Our target is a zinc ribbon domain-containing protein from Dasania: MAEYVQQGLLAADLLCPHCQHKGLVNANLWQCKSCQKQYDFSIYCELCGDAVQRLTGCGSSEHYYCRTCKTPVSRKAVLYTMTEANNLS

Our starting binder is a nanobody: QVQLVESGGGSVQAGGSLRLSCAASGSTSGIISMGWYRQAPGKQRELVAAITILGRTTYADFVKGRFTISRDNAKNTVYLQMNSLKPEDTAVYYCKALTLEEGRHPRLANYWGQGTQVTVSS

This is the structural model for those sequences.
């Protein structure tokens, strides 16, 4: 299974590994708006590689926290990871 | 594949200093970050410090400014300068590298060193 990693972007600006168009995130899935391919979507800490927690409190902004590092992780520093979930063959 | 070799451990009296080194070899071009973890007997392994290839650092709360992590990008080596050592710092210290592996199916992978013993006597 291939992983595609993007960093330095906001989640809304992530690009499809296949066709380079934008898509939508729903929980642990990312789907391209253009080619409709779906990917398993995970977000990792750049420092330790553990999955980050998405902070879902009363705030209006997306925030990430790494429990291993005990530090907030910027929306542009996290590793946005898409893994091929589609078994078309 | 990435291999990590720690060195610089040993015995020191409380208040002393040690400098740990971790040299990465093999397929090192994909390294994203490196860090130090420690495990004392009967305790879980815990993060001590980490540094990214761009130099961003983090430290565990128990470090309280006593340790400094640094990286020599030319040598793929990270260092942990440990000052004002306390008996509770006694543990096996492990180096870890987070990599994006090249190949047909690129993926994030973690590599660990064998560990180096640090003993701080009072």
């Amino acid at each position: 299974m291939a992983e595609y990693v993007q960093q330095g972007l906001l989640a809304a600006d992530l690009l499809c590994p296949h066709c380079q168009h934008k898509g939508l995130v729903n929980a642990n899935l990312w789907q391209c708006k253009s080619c409709q391919k779906q990917y398993d979507f995970s977000i990792y800490c750049e420092l330790c590689g553990d999955a980050v927690q998405r902070l879902t409190g009363c705030g209006s902004s997306e925030h990430y926290y790494c429990r291993t590092c005990k530090t907030p992780v910027s929306r542009k520093a996290v590793l946005y990871t898409m893994t091929e979930a589609n078994n078309l063959s | 594949q990435v291999q990590l070799v720690e060195s610089g451990g040993g015995s020191v009296q409380a208040g002393g200093s040690l400098r740990l080194s971790c040299a990465a070899s093999g397929s090192t071009s994909g390294i994203i970050s490196m860090g130090w973890y420690r495990q004392a007997p009967g305790k879980q392994r815990e993060l001590v410090a980490a540094i990214t290839i761009l130099g961003r650092t983090t430290y565990a709360d128990f470090v309280k400014g006593r340790f400094t992590i640094s990286r020599d990008n030319a040598k793929n080596t990270v260092y942990l300068q440990m000052n004002s050592l306390k008996p509770e710092d006694t543990a096996v210290y492990y180096c870890k590298a987070l990599t994006l592996e090249e190949g047909r199916h690129p993926r994030l992978a973690n590599y660990w060193g064998q560990g180096t013993q640090v003993t701080v006597s009072s």

Residues are numbered sequentially along each chain, without an antibody numbering scheme. The site on the target takes in an N-terminal stretch from A2 to Q7, a loop from E46 to D50, a segment from T68 to V73, and the strand residues Y44, L79 and T81. Both chains have an L47, so I will say whose I mean.

Every structure and every change in binding here comes from computation, with nothing measured. Each mutant is compared with its parent, the best design up to that point.

## Mutant 1: L98V

After L98V, the binder is predicted to hold on to the target far more loosely than the parent does. L98, in CDR3, rests against the target's G49. With valine, the model cannot place the binder reliably. A shorter side chain may leave a gap in this setting, but we have no trustworthy structure to check.

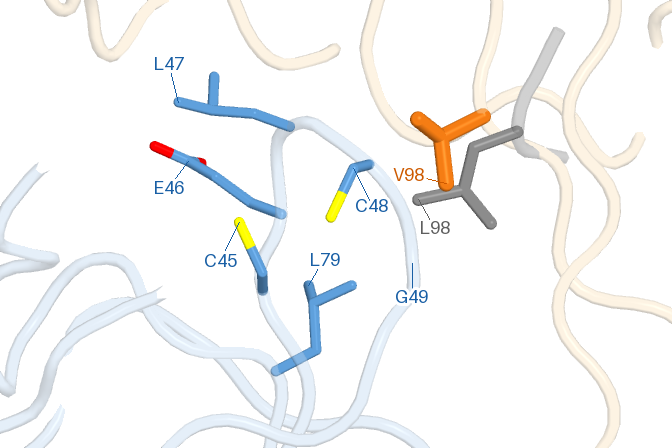
L98V beside target residues C45 to G49 and L79, with the old side chain gray, the new one orange and the target's residues blue. Throughout, dashed lines are the polar contacts of just the one model drawn; the text follows the consensus of the predictions, so the two can differ.

## Mutant 2: P106I

P106I is likely neutral for binding, relative to the parent. P106, in CDR3, makes a backbone-to-backbone hydrogen bond with the target's E3. Isoleucine only grazes E3, Y4 and V5, and the binder's L108 also loses its hydrogen bond to E3. The contacts don't explain why these losses cost so little.

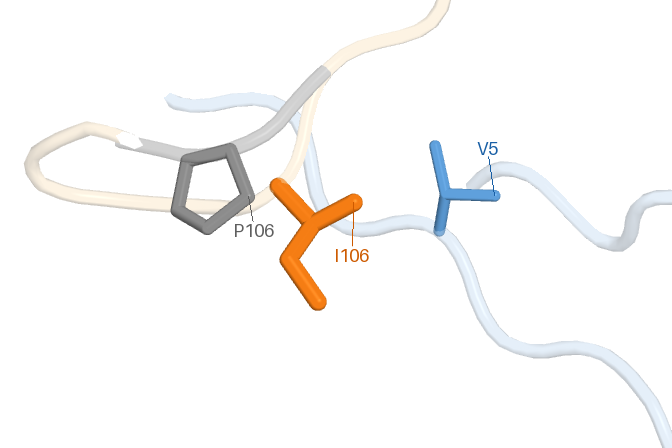
P106I near the target's V5, with the old binder laid onto the new pose.

## Mutant 3: S33A

With S33A, the binder appears in the model to bind less tightly. S33, in CDR1, touches the target's L47 and hydrogen-bonds to the backbone of its E46 and L47. Alanine lacks the hydroxyl, so I suspect those bonds matter, although the mutant's pose is too uncertain to confirm it.

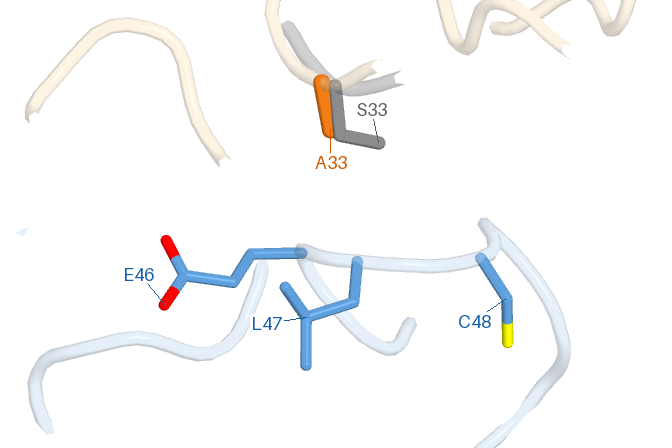
S33A beside the target's E46, L47 and C48.

## Mutant 4: S33N, R56K and P106T

If we make S33N, R56K and P106T together, we expect the binder to bind less strongly. In the parent, S33 bonds to the target's loop backbone, R56 in CDR2 forms a salt bridge with the target's E46, and P106 pairs with its E3. Asparagine is bulkier than serine, and lysine keeps arginine's charge with a different geometry. No dependable pose emerges, and we cannot single out one mutation.

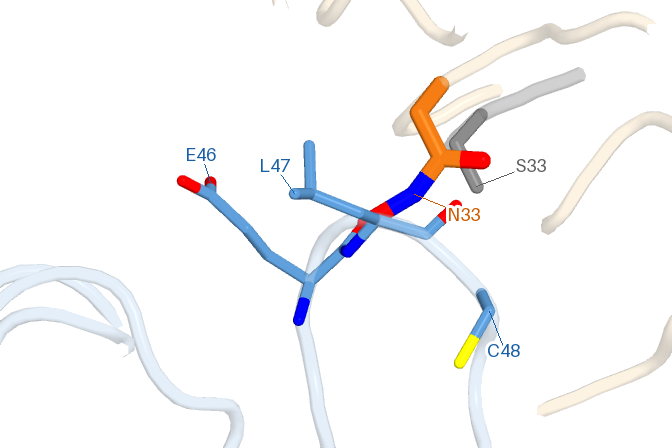
S33N beside the target's E46, L47 and C48.

## Mutant 5: L108D

After L108D, the binder's predicted grip is looser than the parent's. L108, in CDR3, lies against the target's Y44 and L79 while its backbone bonds to E3. The new binding mode is unresolved, but a charged aspartate is plausibly a poor match for that hydrophobic patch, especially near the acidic E3.

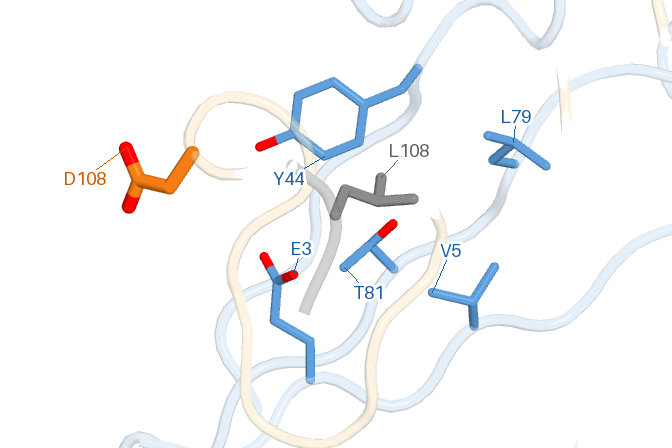
L108D near the target's E3, V5, Y44, L79 and T81, with the mutant laid onto the earlier design's pose.

## Mutant 6: P106R

Relative to the parent, P106R is likely to leave binding about unchanged. Like isoleucine, arginine just brushes the target's E3, Y4 and V5, and the hydrogen bonds from binder positions 106 and 108 to E3 disappear. Such different side chains behaving alike suggests that this position is tolerant, at least in this parent.

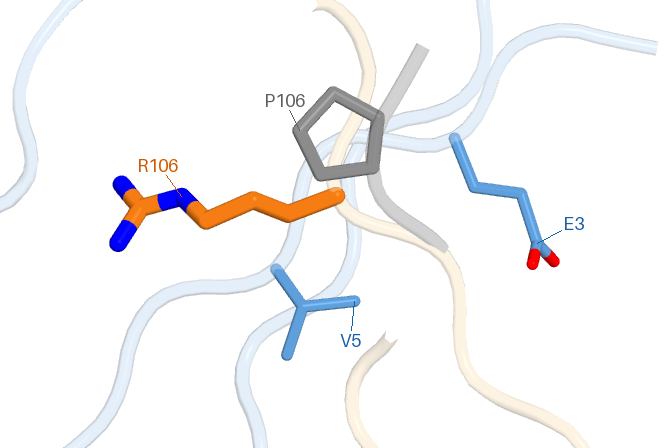
P106R near the target's E3 and V5, with the old binder laid onto the new pose.

## Mutant 7: L98K

With L98K, the modelled binder appears to bind far less tightly. Leucine offers the target's G49 a nonpolar surface, and lysine may force a charge into a spot where it is hard to solvate. That is an inference, because the model settles on no convincing arrangement.

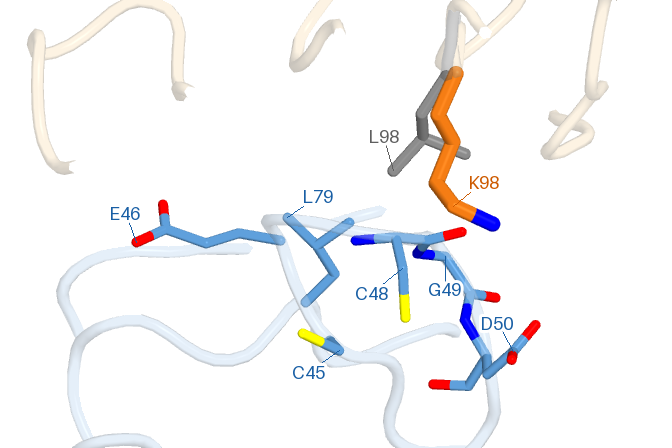
L98K near the target's C48, G49, D50 and L79, with the mutant laid onto the earlier design's pose.

## Mutant 8: T58S

If we introduce T58S, the binder is predicted to bind about as strongly as before. T58, in CDR2, touches the target's L47 and C69. Serine, a methyl group smaller, keeps only the L47 contact, and the binder's L108 loses its bond to the target's E3. Neither loss seems decisive here.

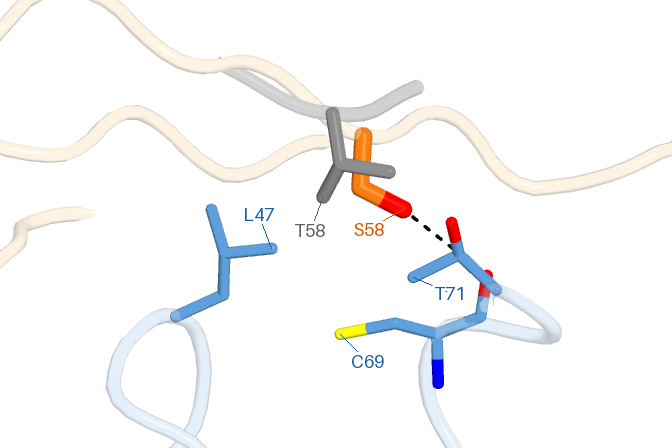
T58S beside the target's L47, C69 and T71.

## Mutant 9: T52S

After T52S, the binder is expected to hold on more tightly than the parent does. T52, in CDR2, presses against the target's E46 and L47. Serine hardly reaches them, but the binder's R56 now settles against that same L47. Removing a methyl group may relieve crowding and make room for the arginine. We carry T52S forward.

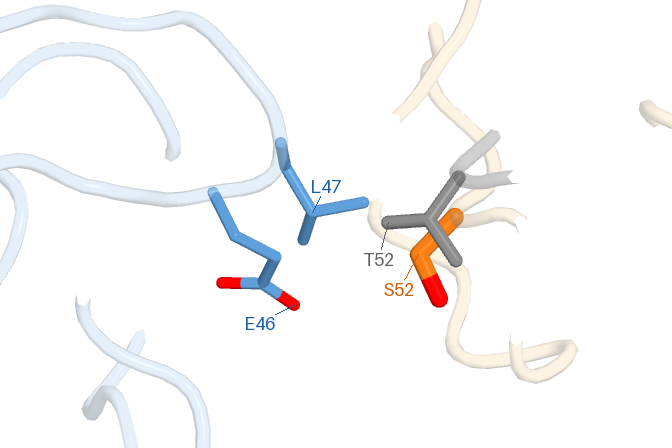
T52S beside the target's E46 and L47.

## Mutant 10: T58V, L98V and T99V

Together, T58V, L98V and T99V are likely to be a large benefit to binding. In this parent, T58 also hydrogen-bonds to the backbone of the target's C69; valine gives that up but keeps contact with the target's L47 and C69. Binder position 98 moves from touching E46 and G49 to touching C48 and G49. Position 99, also in CDR3, makes no lasting contact before or after, and the binder's P106 gains contact with the target's Y4.

Notice that L98V alone was predicted to be very damaging in the starting design. Its effect seems to depend on the surrounding residues, and we cannot apportion the credit. All three mutations go into the new parent.

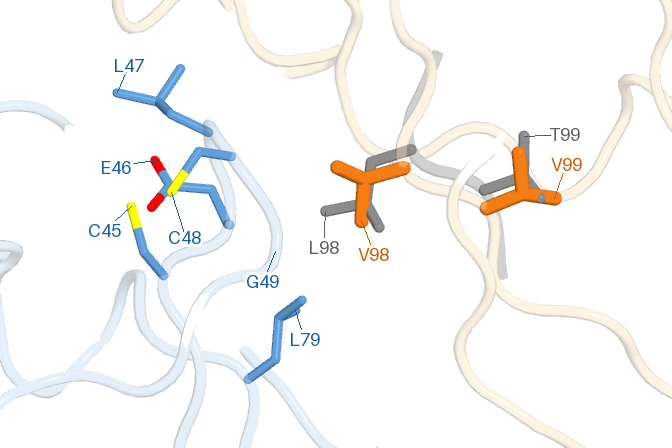
L98V and T99V near target residues C45 to G49 and L79.

## Mutant 11: I51L, P106T and R107Q

With I51L, P106T and R107Q, the binder appears by computation to bind less tightly. Position 51, in CDR2, only skims the target's L47 either way. P106 sits against the target's A2 and Y4 and bonds to E3, while R107 leans on E3; their replacements make only glancing contact. The binder's H105 picks up A2 and Y4, apparently without compensating. A looser hold on the target's N-terminus could explain the result, but no mutation is isolated.

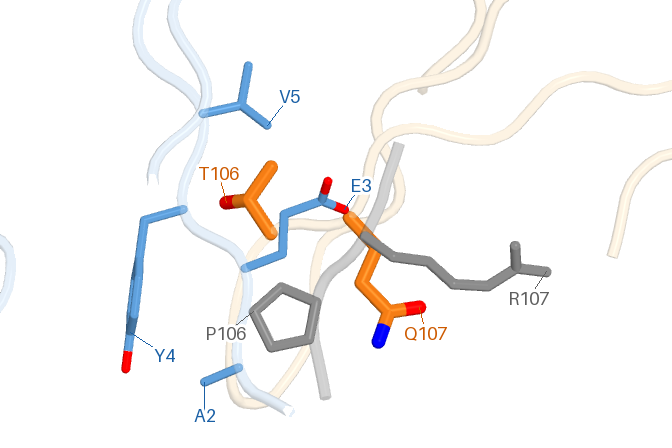
P106T and R107Q beside the target's A2, E3, Y4 and V5.

## Mutant 12: S52N

If we make S52N, the binder will, by prediction, bind far less strongly. S52 sits at the very edge of contact with the target's E46 and L47. The asparagine mutant cannot be placed with confidence, but crowding would fit the earlier preference for serine over threonine.

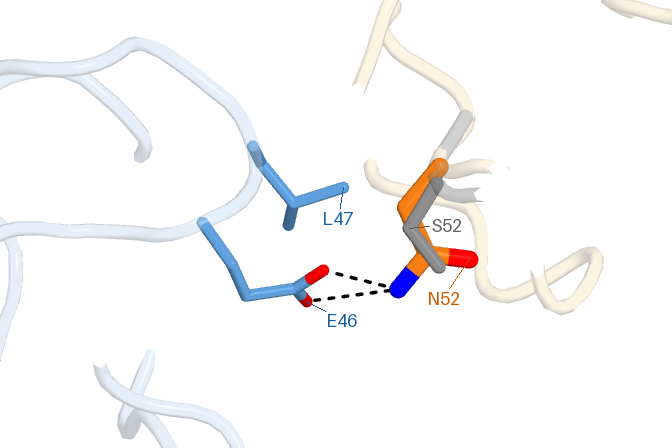
S52N beside the target's E46 and L47.

## Mutant 13: V58I

After V58I, the binder's computed hold is much looser than the parent's. Isoleucine keeps valine's contacts with the target's L47 and C69 and adds T71, while the binder's R56 gains a hydrogen bond to the backbone of the target's P72. These contacts don't account for the loss. The extra carbon may strain the fit, and we see that more contact need not mean a better design.

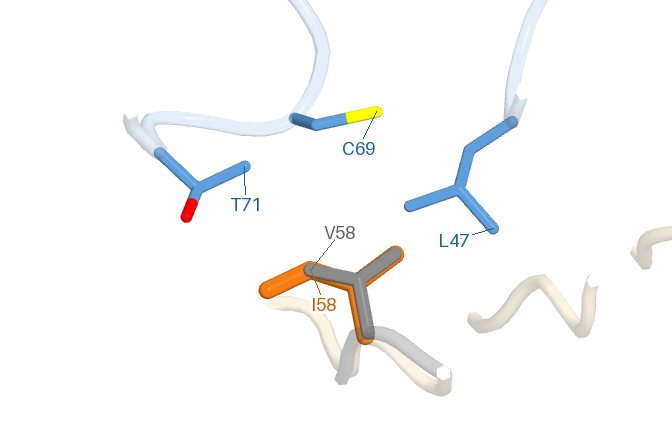
V58I beside the target's L47, C69 and T71.

## Mutant 14: I32T, S52G and L100F

The combination of I32T, S52G and L100F is likely very detrimental to binding. I32, in CDR1, lies against the target's E46 and L79; threonine keeps L79 and hydrogen-bonds to the backbone of E46. Glycine at 52 stays as peripheral as serine. L100, in CDR3, touches the target's V5, and phenylalanine adds E3.

The whole binder also shifts. Its L54, P106 and L108 gain contact with the target's Q7, E3 and G49, respectively. But the binder's framework L47 leaves the target's T68 and C69, and its A50 leaves the target's L47. That trade may be the problem, whichever mutation drives it.

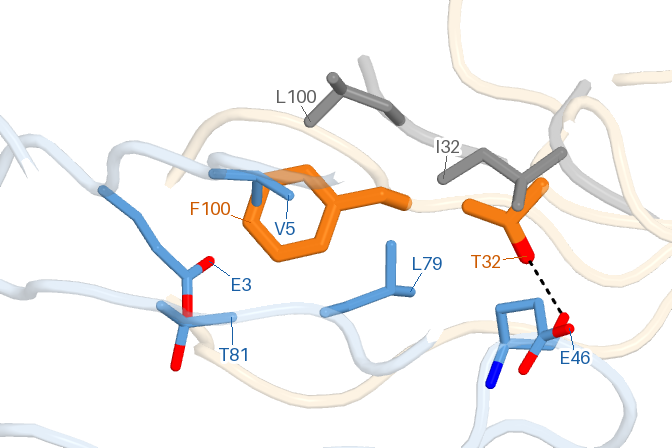
I32T and L100F near the target's E3, V5, E46, L79 and T81.

## Mutant 15: S52R

With S52R, the binder appears to bind far less tightly in the prediction. Serine makes little contact with the target's E46 and L47, and you might imagine arginine reaching E46 for a salt bridge. Yet no reliable pose is found. As with asparagine, there is probably too little room.

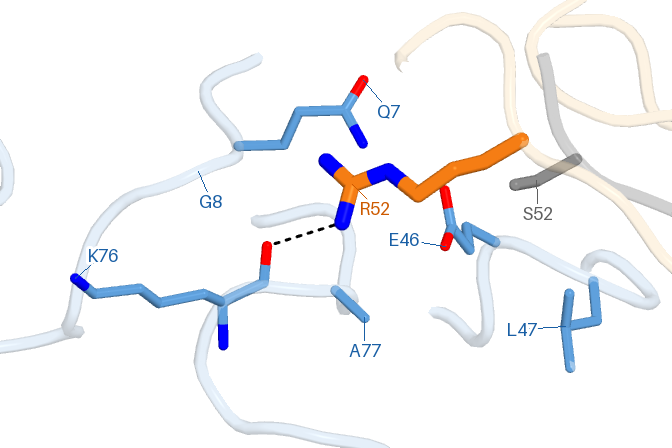
S52R near the target's Q7, G8, E46, L47, K76 and A77.

## Mutant 16: L100R

If we introduce L100R, we expect the binder to bind more strongly. Arginine keeps leucine's contact with the target's V5 and adds a hydrogen bond to its backbone. The binder's R107 also gains a backbone-to-backbone bond with the target's E3. Arginine's hydrocarbon stem and polar tip seem well suited to a strand offering both a nonpolar side chain and accessible backbone. We carry L100R forward.

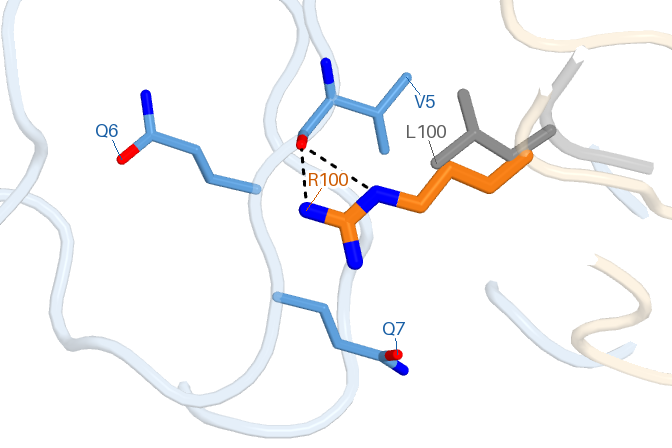
L100R beside the target's V5, Q6 and Q7.

## Mutant 17: I51L, R56L and V58P

After I51L, R56L and V58P, the binder is predicted to hold on far more loosely than the parent does. I51 is marginal to the interface, but R56 bridges to the target's E46 and touches its L47, and V58 covers its L47 and C69. Leucine cannot form the salt bridge, and proline may distort the backbone. With several changes and an uncertain pose, the cause stays open.

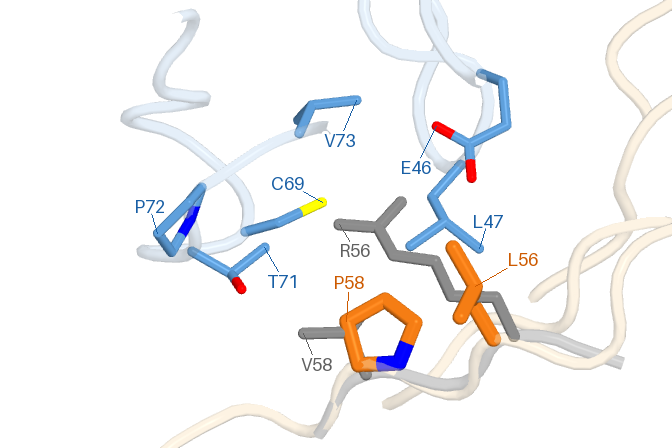
R56L and V58P near the target's E46, L47, C69 and T71 to V73, with the mutant laid onto the earlier design's pose.

## Mutant 18: I32P

Relative to the parent, I32P is likely to harm binding greatly. Proline keeps isoleucine's contact with the target's L79 but loses E46. The binder's S33 also loses its bond to the E46 backbone, and V98 leaves the target's C48. New interactions, from the binder's R56, K96 and L108 to the target's T71, D50 and V5, respectively, do not appear to make up for this. Proline may reshape CDR1 where it meets the target's loop.

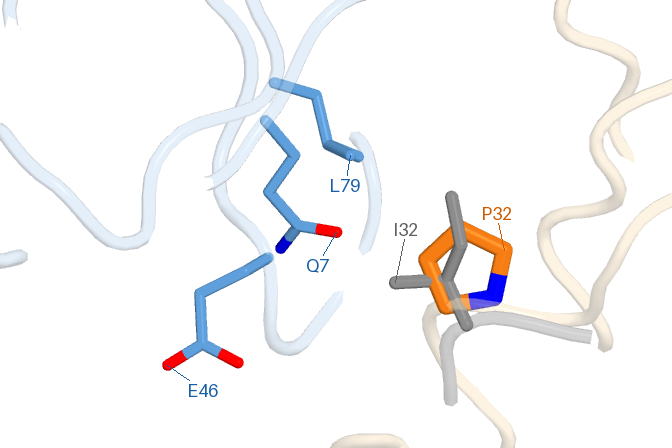
I32P near the target's Q7, E46 and L79.

## What this target wants

The best design is mutant 16, carrying T52S, T58V, L98V, T99V and L100R: QVQLVESGGGSVQAGGSLRLSCAASGSTSGIISMGWYRQAPGKQRELVAAISILGRTVYADFVKGRFTISRDNAKNTVYLQMNSLKPEDTAVYYCKAVVREEGRHPRLANYWGQGTQVTVSS

It is predicted to bind far better than the starting design, and its interface is modelled with confidence.

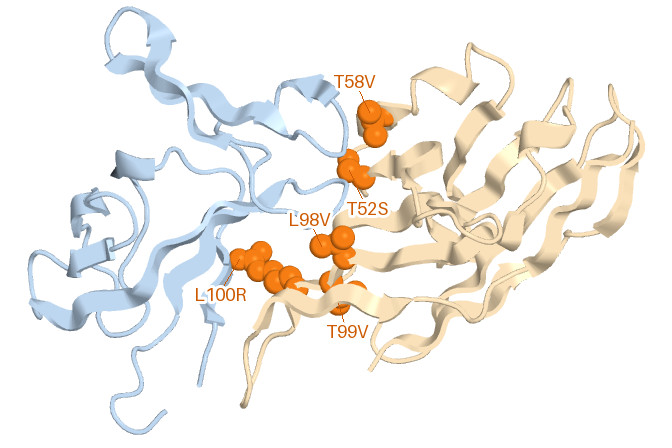
The final complex, with the target pale blue, the binder pale orange and the side chains that differ from the start as orange spheres.

The predictions favor a close fit around the target's loop from E46 to G49. The binder's S33 and K96 hydrogen-bond to its backbone, R56 pairs with E46, and I32, A50, V58 and V98 supply nonpolar contact. Position 52 does best as a small serine. Valine suits 58 and 98 in the final combination, though not 98 alone in the starting design.

Along the target's N-terminal strand, the predictions favor backbone bonding: arginine at 100 to V5, and binder residues 106 to 108 to E3, with a hydrophobic L108 covering the target's Y44 and L79. The framework contributes too, with the binder's L47 against the target's T68 and C69 and its D61 paired with K70, although neither is tested by mutation.

The predictions argue against larger side chains at 52, isoleucine at 58, lysine at 98, aspartate at 108, proline at 32 and removing the hydroxyl at 33. They also favor judging each mutation in its own parent, since a residue that fares badly in one setting can belong to the best design in another.